User: The target is a cupin domain-containing protein from Micrococcaceae.

Target sequence: MEHPVNSDLPRGVITTGVGQLAETNPFKPGRISPHTHYKADNFRVTELAFDDQVVLSEHSSPHPVIIQVASGSVELEIGGTVHRLAAGAMMHLEASLEHSVTALEQARLLLIFLYH

Starting minibinder: GELVIIKISPEDREIVLNEANETLERLGGRAKYPVLVPVKTKRARYLVIVTKSHKIKILLIKN

A model of the two together, with the target as the first chain:
Amino acid sequence: MEHPVNSDLPRGVITTGVGQLAETNPFKPGRISPHTHYKADNFRVTELAFDDQVVLSEHSSPHPVIIQVASGSVELEIGGTVHRLAAGAMMHLEASLEHSVTALEQARLLLIFLYH
Amino acid sequence: GELVIIKISPEDREIVLNEANETLERLGGRAKYPVLVPVKTKRARYLVIVTKSHKIKILLIKN
Repeated sequence: MEHPVNSDLPRGVITTGVGQLAETNPFKPGRISPHTHYKADNFRVTELAFDDQVVLSEHSSPHPVIIQVASGSVELEIGGTVHRLAAGAMMHLEASLEHSVTALEQARLLLIFLYH
Repeated sequence: GELVIIKISPEDREIVLNEANETLERLGGRAKYPVLVPVKTKRARYLVIVTKSHKIKILLIKN
């Protein structure tokens, strides 16, 4: 038995694009708006929609994560190294790796958490 | 308890960010910064700190 898809989209579709992300998860002034688009046993896709200039301060995940910038741009800081990530960029972060994120403009990040 | 920089599960990240957003919505222009939002989940207790410049920090509250 296949695991259930937990979205209203056709089977296998996590998002149809930035327009659908925006409809489902609008930006809020001065905030980070989270939305989980897909949940499976072995991975989870969560969007973080950052309003302009919002910062998520240093934190980490217990799971490895692939970060894709769906729209806009961010700076991701790991230790003393700053990575500028524009729309389309992807980055893999190991479990427990501390990082912070600053939105350079309104930005949508898709976080793909990988479970064992 | 002691406050530490946090390893946060995907589930709890969504919960704490939503709780902070709801608190900021309720306060609106009456917010006094930093806004401190304690959040308890089935996994842990957190303190979310939101500054006037829109920096969001999530800390674990240790027992």

Everything said here about structures and binding comes from computational prediction, not measurement. What does Glu14Asp do in the binder's first helix?

Advisor: Glu14Asp leaves computed binding about the same, so the starting design remains the running best. The shorter aspartate still touches target Pro34, hydrogen-bonds to Thr36 and forms a salt bridge with Arg44. It gives up the glutamate's contact with target His35 and its bond to the Thr36 backbone, which suggests that these add little.

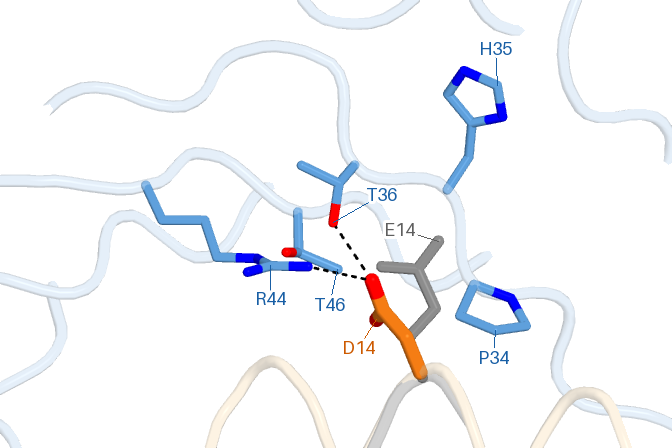
Glu14Asp, with the old side chain in gray, the new one in orange, and target Pro34, His35, Thr36, Arg44 and Thr46 in blue. Each close-up shows one of several predicted models, with close polar atoms joined by dashes; the text counts only contacts that most of the models share.

User: What about Asn18Tyr, a turn further along that helix?

Advisor: Asn18Tyr ranks far lower and is dropped. The asparagine rests against target Pro34. With tyrosine, the binder cannot be placed reliably on the target, so there are no new contacts to interpret. The aromatic ring may be too bulky for this spot.

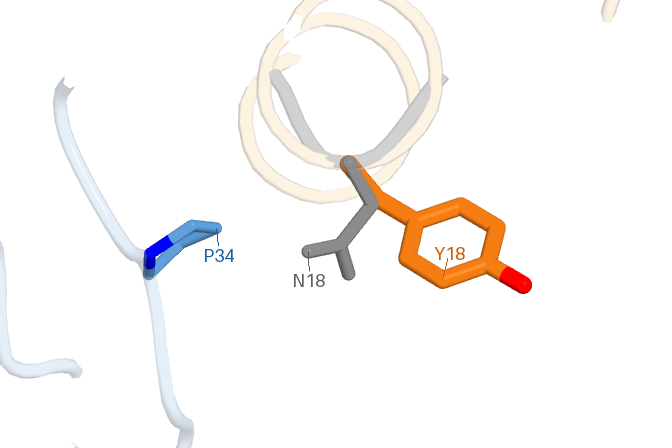
Asn18Tyr superimposed on the earlier design's pose, beside target Pro34.

User: How does Arg13Lys, in the same helix, fare?

Advisor: Computed binding goes down sharply with Arg13Lys, and the running best is unchanged. The arginine lies against target Phe113, whereas the lysine variant has no trustworthy predicted arrangement. The cause is unclear, but both residues are positive, so charge alone does not seem to satisfy this position.

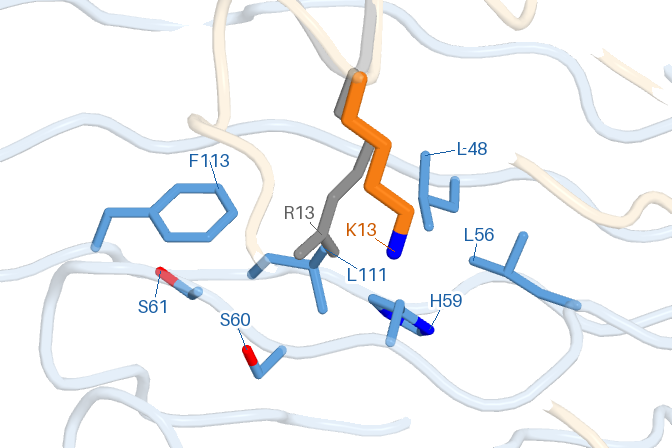
Arg13Lys overlaid on the earlier design's pose, with target Leu48, His59, Leu111 and Phe113.

User: And Leu17Ile?

Advisor: Leu17Ile is predicted to destabilize the complex greatly, so leucine stays. From the binder's helix, it makes nonpolar contact with target Ile32 and Pro34. The variant's placement is too uncertain to show what replaces that contact. Isoleucine branches closer to the backbone, which may suit both the helix and this patch less well.

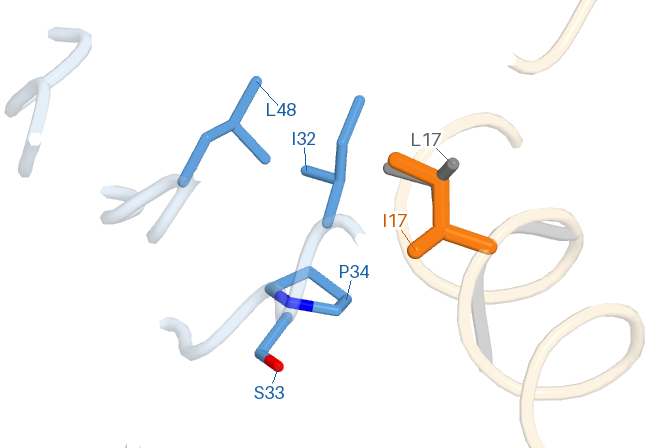
Leu17Ile placed on the earlier design's pose, near target Ile32, Ser33, Pro34 and Leu48.

User: What happens with Ile8Leu, in the loop before the helix?

Advisor: Ile8Leu ranks higher and becomes the running best. Leucine keeps the isoleucine's backbone hydrogen bond with target Ser60 and adds packing against His59, to which binder Arg13 now also hydrogen-bonds. Some packing is lost elsewhere: binder Lys7 with target Ser96, binder Glu11 with target Arg44, and binder Glu14 with target His35. The closer engagement of His59 plausibly outweighs those losses.

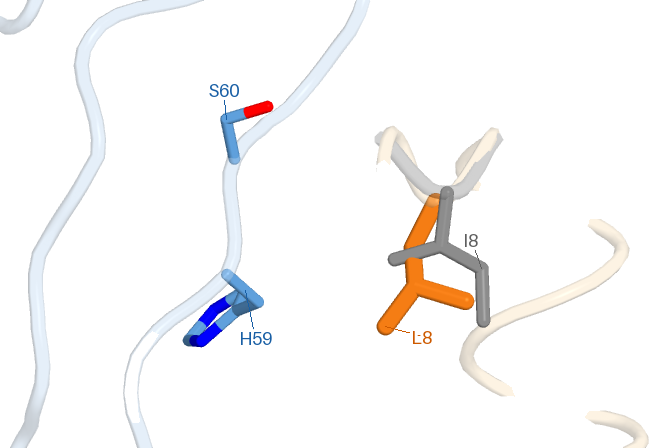
Ile8Leu beside target His59 and Ser60.

User: With Leu8 carried forward, what does Arg13Leu do?

Advisor: Computed binding goes up, making Ile8Leu + Arg13Leu the running best. Before the edit, the arginine touches target Leu48 and Phe113 and hydrogen-bonds to His59. Leucine retains only the Leu48 contact, while binder Lys7 regains its packing with target Ser96. Taken with the lysine result, this suggests that a compact nonpolar side chain suits these hydrophobic surroundings better than a long charged one, though it leaves arginine's advantage over lysine unexplained.

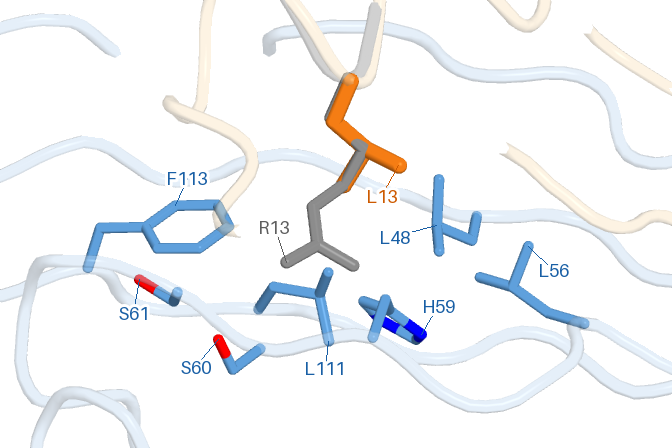
Arg13Leu among target Leu48, Leu56, His59, Leu111 and Phe113.

User: How does Ile6Tyr, in the binder's loop, compare?

Advisor: Ile6Tyr ranks about level with the running best and is not kept. The isoleucine uses its backbone to hydrogen-bond with target Ser60. With tyrosine, the backbone-to-backbone bond disappears, but the main chain still bonds to that serine. The ring finds no packing partner, which may be why it brings no benefit.

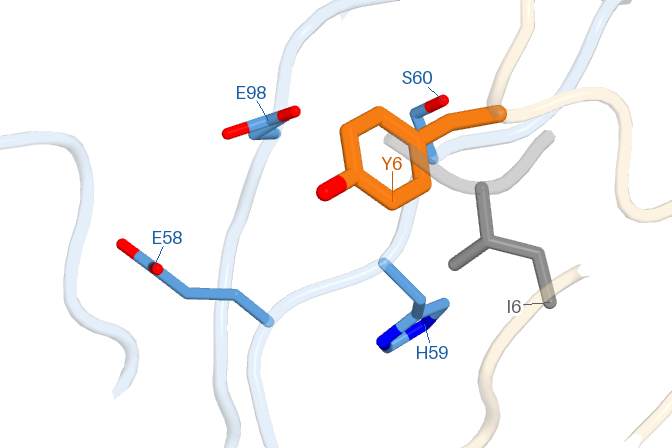
Ile6Tyr with target Glu58, His59, Ser60 and Glu98.

User: Back on the helix, what about Leu17Thr?

Advisor: With Leu17Thr, computed binding goes down, and the edit is discarded. Leucine spans target Ile32 and Pro34, but the smaller, more polar threonine reaches only Pro34. A new contact between binder Lys7 and target Pro62 does not compensate. Threonine and isoleucine both branch next to the backbone, so leucine's particular shape probably matters here.

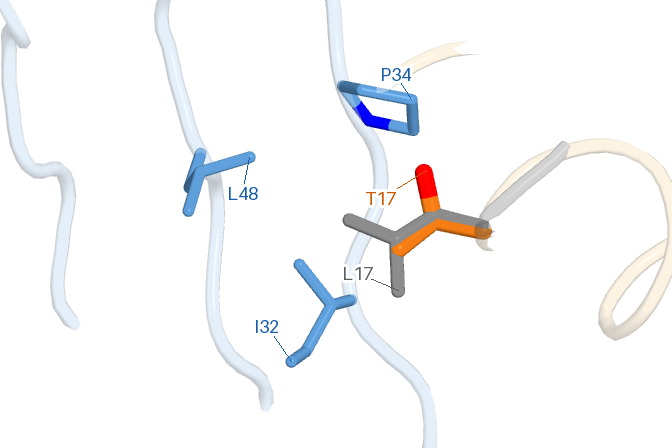
Leu17Thr near target Ile32, Pro34 and Leu48.

User: What does Ile56Leu do in the binder's fourth strand?

Advisor: Ile56Leu makes no appreciable difference to computed binding, so isoleucine stays. Leucine loses contact with target Leu56 but still meets Ile32 and preserves the backbone hydrogen bonds to Val55 and Ser57. With that strand pairing intact, either hydrophobic side chain seems adequate.

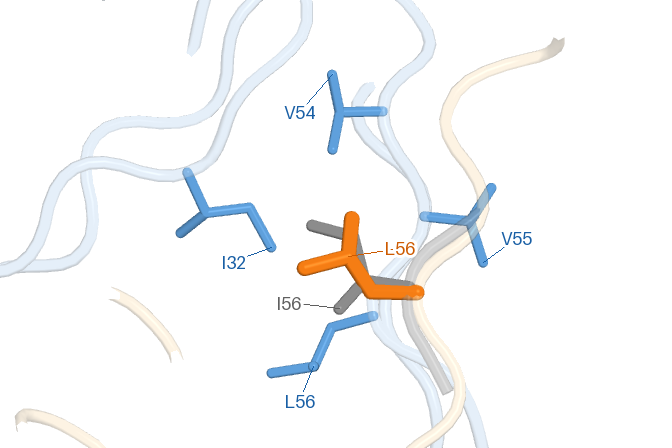
Binder edit Ile56Leu with target Ile32, Val54, Val55 and Leu56.

User: And Ile5His, in the loop?

Advisor: The ranking holds steady with Ile5His, and the running best stands. Isoleucine only grazes target Glu98, whereas histidine lies against it and forms a hydrogen bond. Meanwhile, binder Lys7 loses its packing with target Serine 96. These changes may cancel, or the new bond may be worth little more than the bonds to water it replaces.

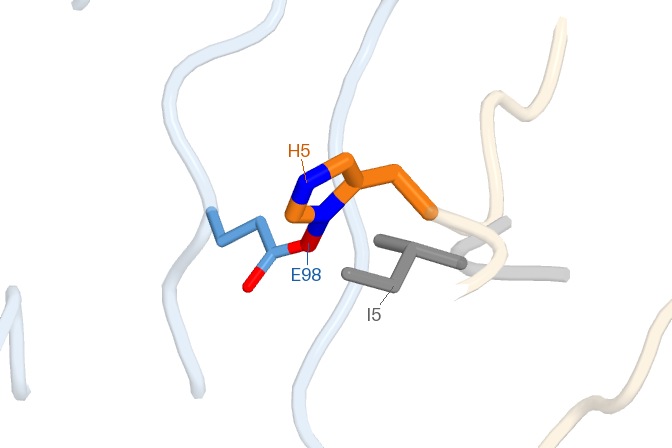
Ile5His next to target Glu98.

User: What is the effect of Pro10Phe, near the start of the helix?

Advisor: Pro10Phe is predicted to destabilize the complex and is left out. Both side chains touch target Arg44, His63, Phe113 and Tyr115, and binder Lys7 even gains contact with target Pro62, so the contacts do not explain the decline. Proline's compact ring may fit better, or its rigidity may steady the start of the helix.

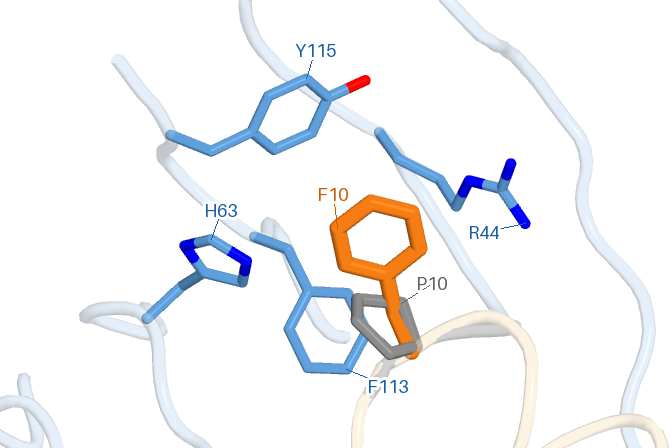
Pro10Phe among target Arg44, His63, Phe113 and Tyr115.

User: What about His54Gly, in the fourth strand?

Advisor: Computed binding is essentially unchanged by His54Gly, which is not carried forward. The histidine touches target Gly30 and Val54 and hydrogen-bonds to the Gly30 backbone. Glycine loses all of this, and binder Ile56 loses contact with target Leu56. The backbone pairing with target Val55 survives, suggesting that the main chain matters more here than the side chain.

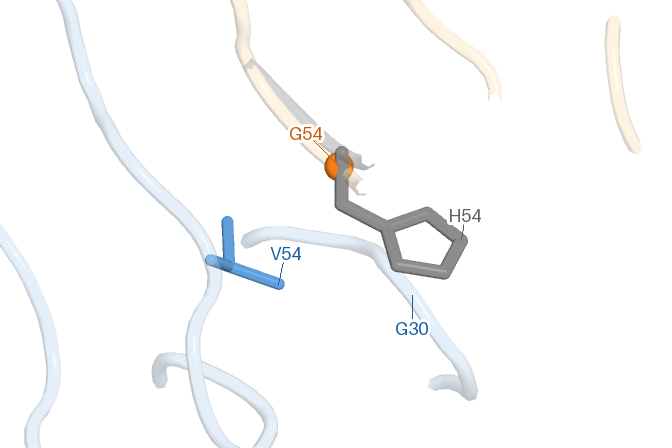
His54Gly beside target Gly30 and Val54.

User: How does the helix edit Glu11Asp turn out?

Advisor: Glu11Asp ranks about the same, so glutamate is retained. The glutamate both leans on target Arg44 and forms a salt bridge with it. Aspartate loses the packing but pairs with target Lys39 as well as Arg44. Either acid appears to suit this positively charged area.

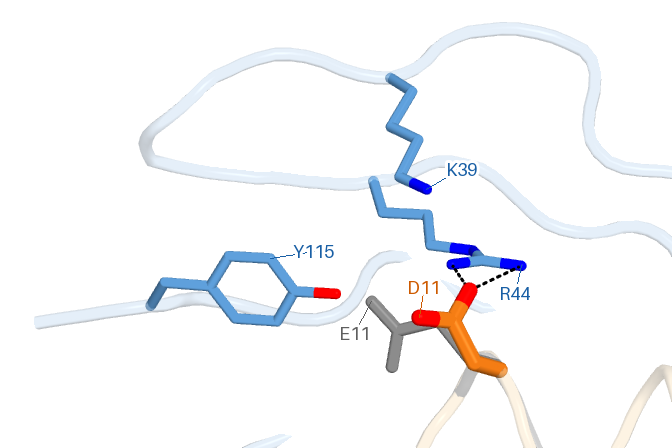
Glu11Asp with target Lys39, Arg44 and Tyr115.

User: What does Ile6Asn do?

Advisor: Ile6Asn is predicted to leave the stability of the complex much as it is, and the running best stays. Asparagine keeps the backbone-to-backbone hydrogen bond with target Ser60, although the additional main-chain bond to that serine is lost. As with tyrosine, the tolerance may reflect a contact made chiefly through the backbone.

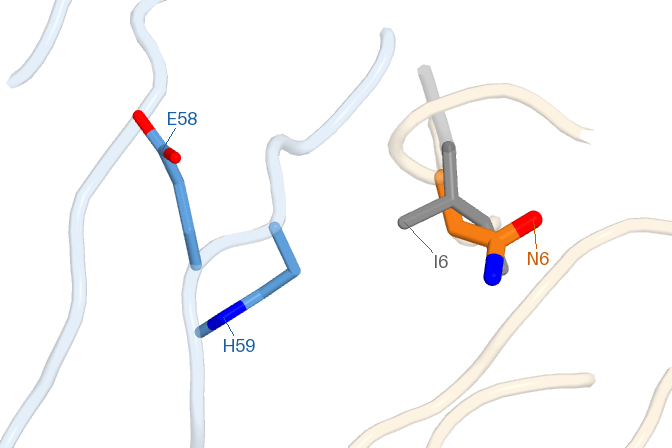
Ile6Asn near target Glu58 and His59.

User: And Pro10Leu?

Advisor: Pro10Leu ranks lower and is set aside. Leucine keeps the proline's contacts with target Arg44 and Phe113 but trades His63 and Tyr115 for Leu111, while binder Ile5 gains contact with target His59. Since phenylalanine also ranks lower, proline's shape or backbone constraint seems more useful here than extra hydrophobic bulk.

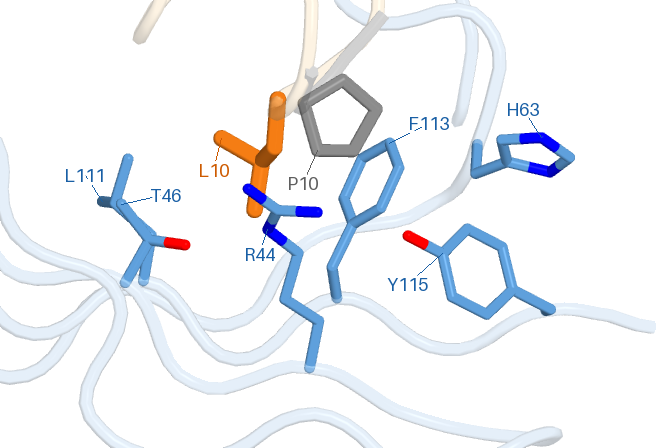
Pro10Leu with target Arg44, His63, Leu111, Phe113 and Tyr115.

User: What happens with Lys7Ser, in the loop?

Advisor: Computed binding stays about level with Lys7Ser, and lysine remains. The lysine touches and hydrogen-bonds to target Ser96, whereas serine merely brushes Ser60, Ser61 and Pro62. Elsewhere, binder Glu11 gains a hydrogen bond to target Tyr115, and binder Leu13 loses contact with target Leu48. The Ser96 interaction therefore looks dispensable, or at least replaceable.

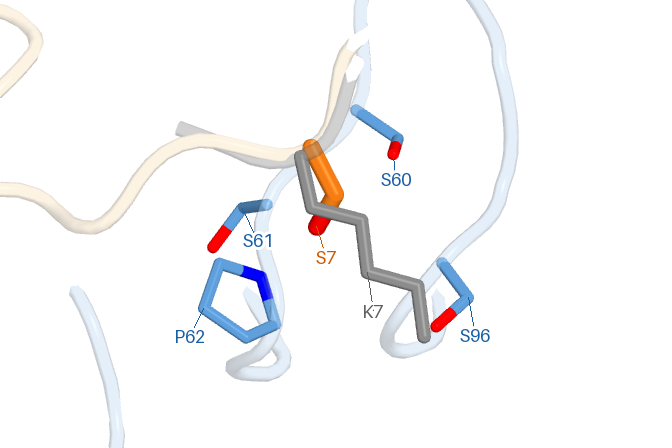
Lys7Ser beside target Ser60, Ser61, Pro62 and Ser96.

User: How does Lys55Tyr, in the fourth strand, fare?

Advisor: Computed binding goes down with Lys55Tyr, so it is not adopted. Tyrosine keeps the lysine's contact with target Val55 and also reaches Ser57, while binder Ile56 switches from target Leu56 to Val54. The contacts offer no clear cause; the ring's bulk or the loss of positive charge could be responsible.

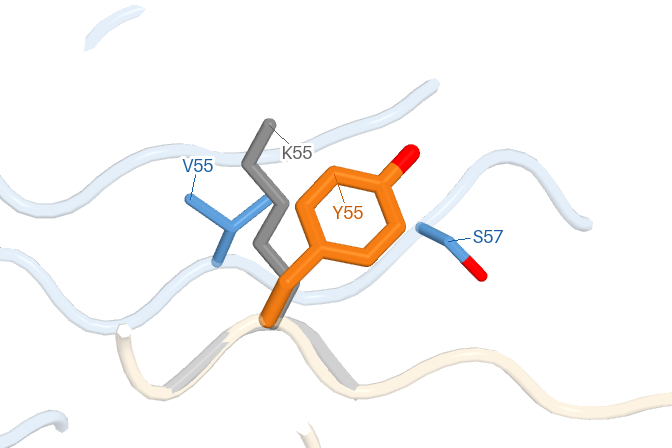
Lys55Tyr with target Val55 and Ser57.

User: What about Ile6Pro?

Advisor: Ile6Pro is predicted to stabilize the complex and joins the running best. Proline keeps the backbone-to-backbone bond with target Ser60, loses the additional bond to it, and settles against His59. Binder Lys7 gains contact with target Pro62, and binder Ile58 now touches target Leu56 and bonds through its backbone to Ser57. In exchange, binder His54 loses its hydrogen bond to target Gly30, and binder Ile56 its contact with target Leu56. Neither tyrosine nor asparagine packs against His59 or restrains the backbone as proline does, so either feature could explain the gain.

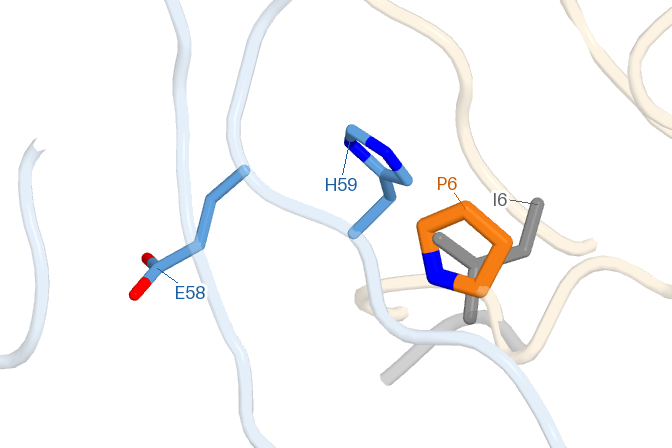
Ile6Pro beside target Glu58 and His59.

User: Which design is best overall, and what does this target want from a binder?

Advisor: Ile6Pro + Ile8Leu + Arg13Leu is the overall best. It ranks far higher than the start, and its interface is predicted with confidence.

Final sequence: GELVIPKLSPEDLEIVLNEANETLERLGGRAKYPVLVPVKTKRARYLVIVTKSHKIKILLIKN

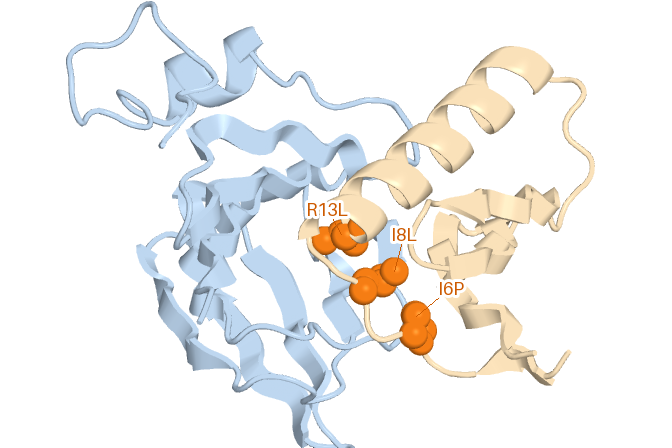
The whole final complex, with the target in pale blue, the binder in pale orange and the side chains that differ from the start as orange spheres.

The predictions favor a binder that engages the target with a loop, a helix and a strand. In the loop, binder Pro6 and Leu8 combine backbone bonds to target Ser60 with nonpolar packing against His59. Binder positions 5 and 7 are more forgiving.

On the helix, the favored residues are proline at 10, against target Arg44, His63, Phe113 and Tyr115; leucine at 13, against target Leu48; and leucine at 17, across target Ile32 and Pro34. Binder positions 11 and 14 each accept either acid as a partner for target Arg44. Binder Asn21, Leu24 and Glu25 meet target Arg31, though no variant tests them.

The strand pairs through its backbone with target Val55 and Ser57. Isoleucine or leucine serves at binder position 56, and the side chain at 54 appears optional.

The predictions argue most strongly against lysine at binder position 13, isoleucine at 17 and tyrosine at 18. They also disfavor threonine at 17, phenylalanine or leucine at 10, and tyrosine at 55. Overall, they appear to reward side-chain shape and fit more than added bulk or extra polar contacts.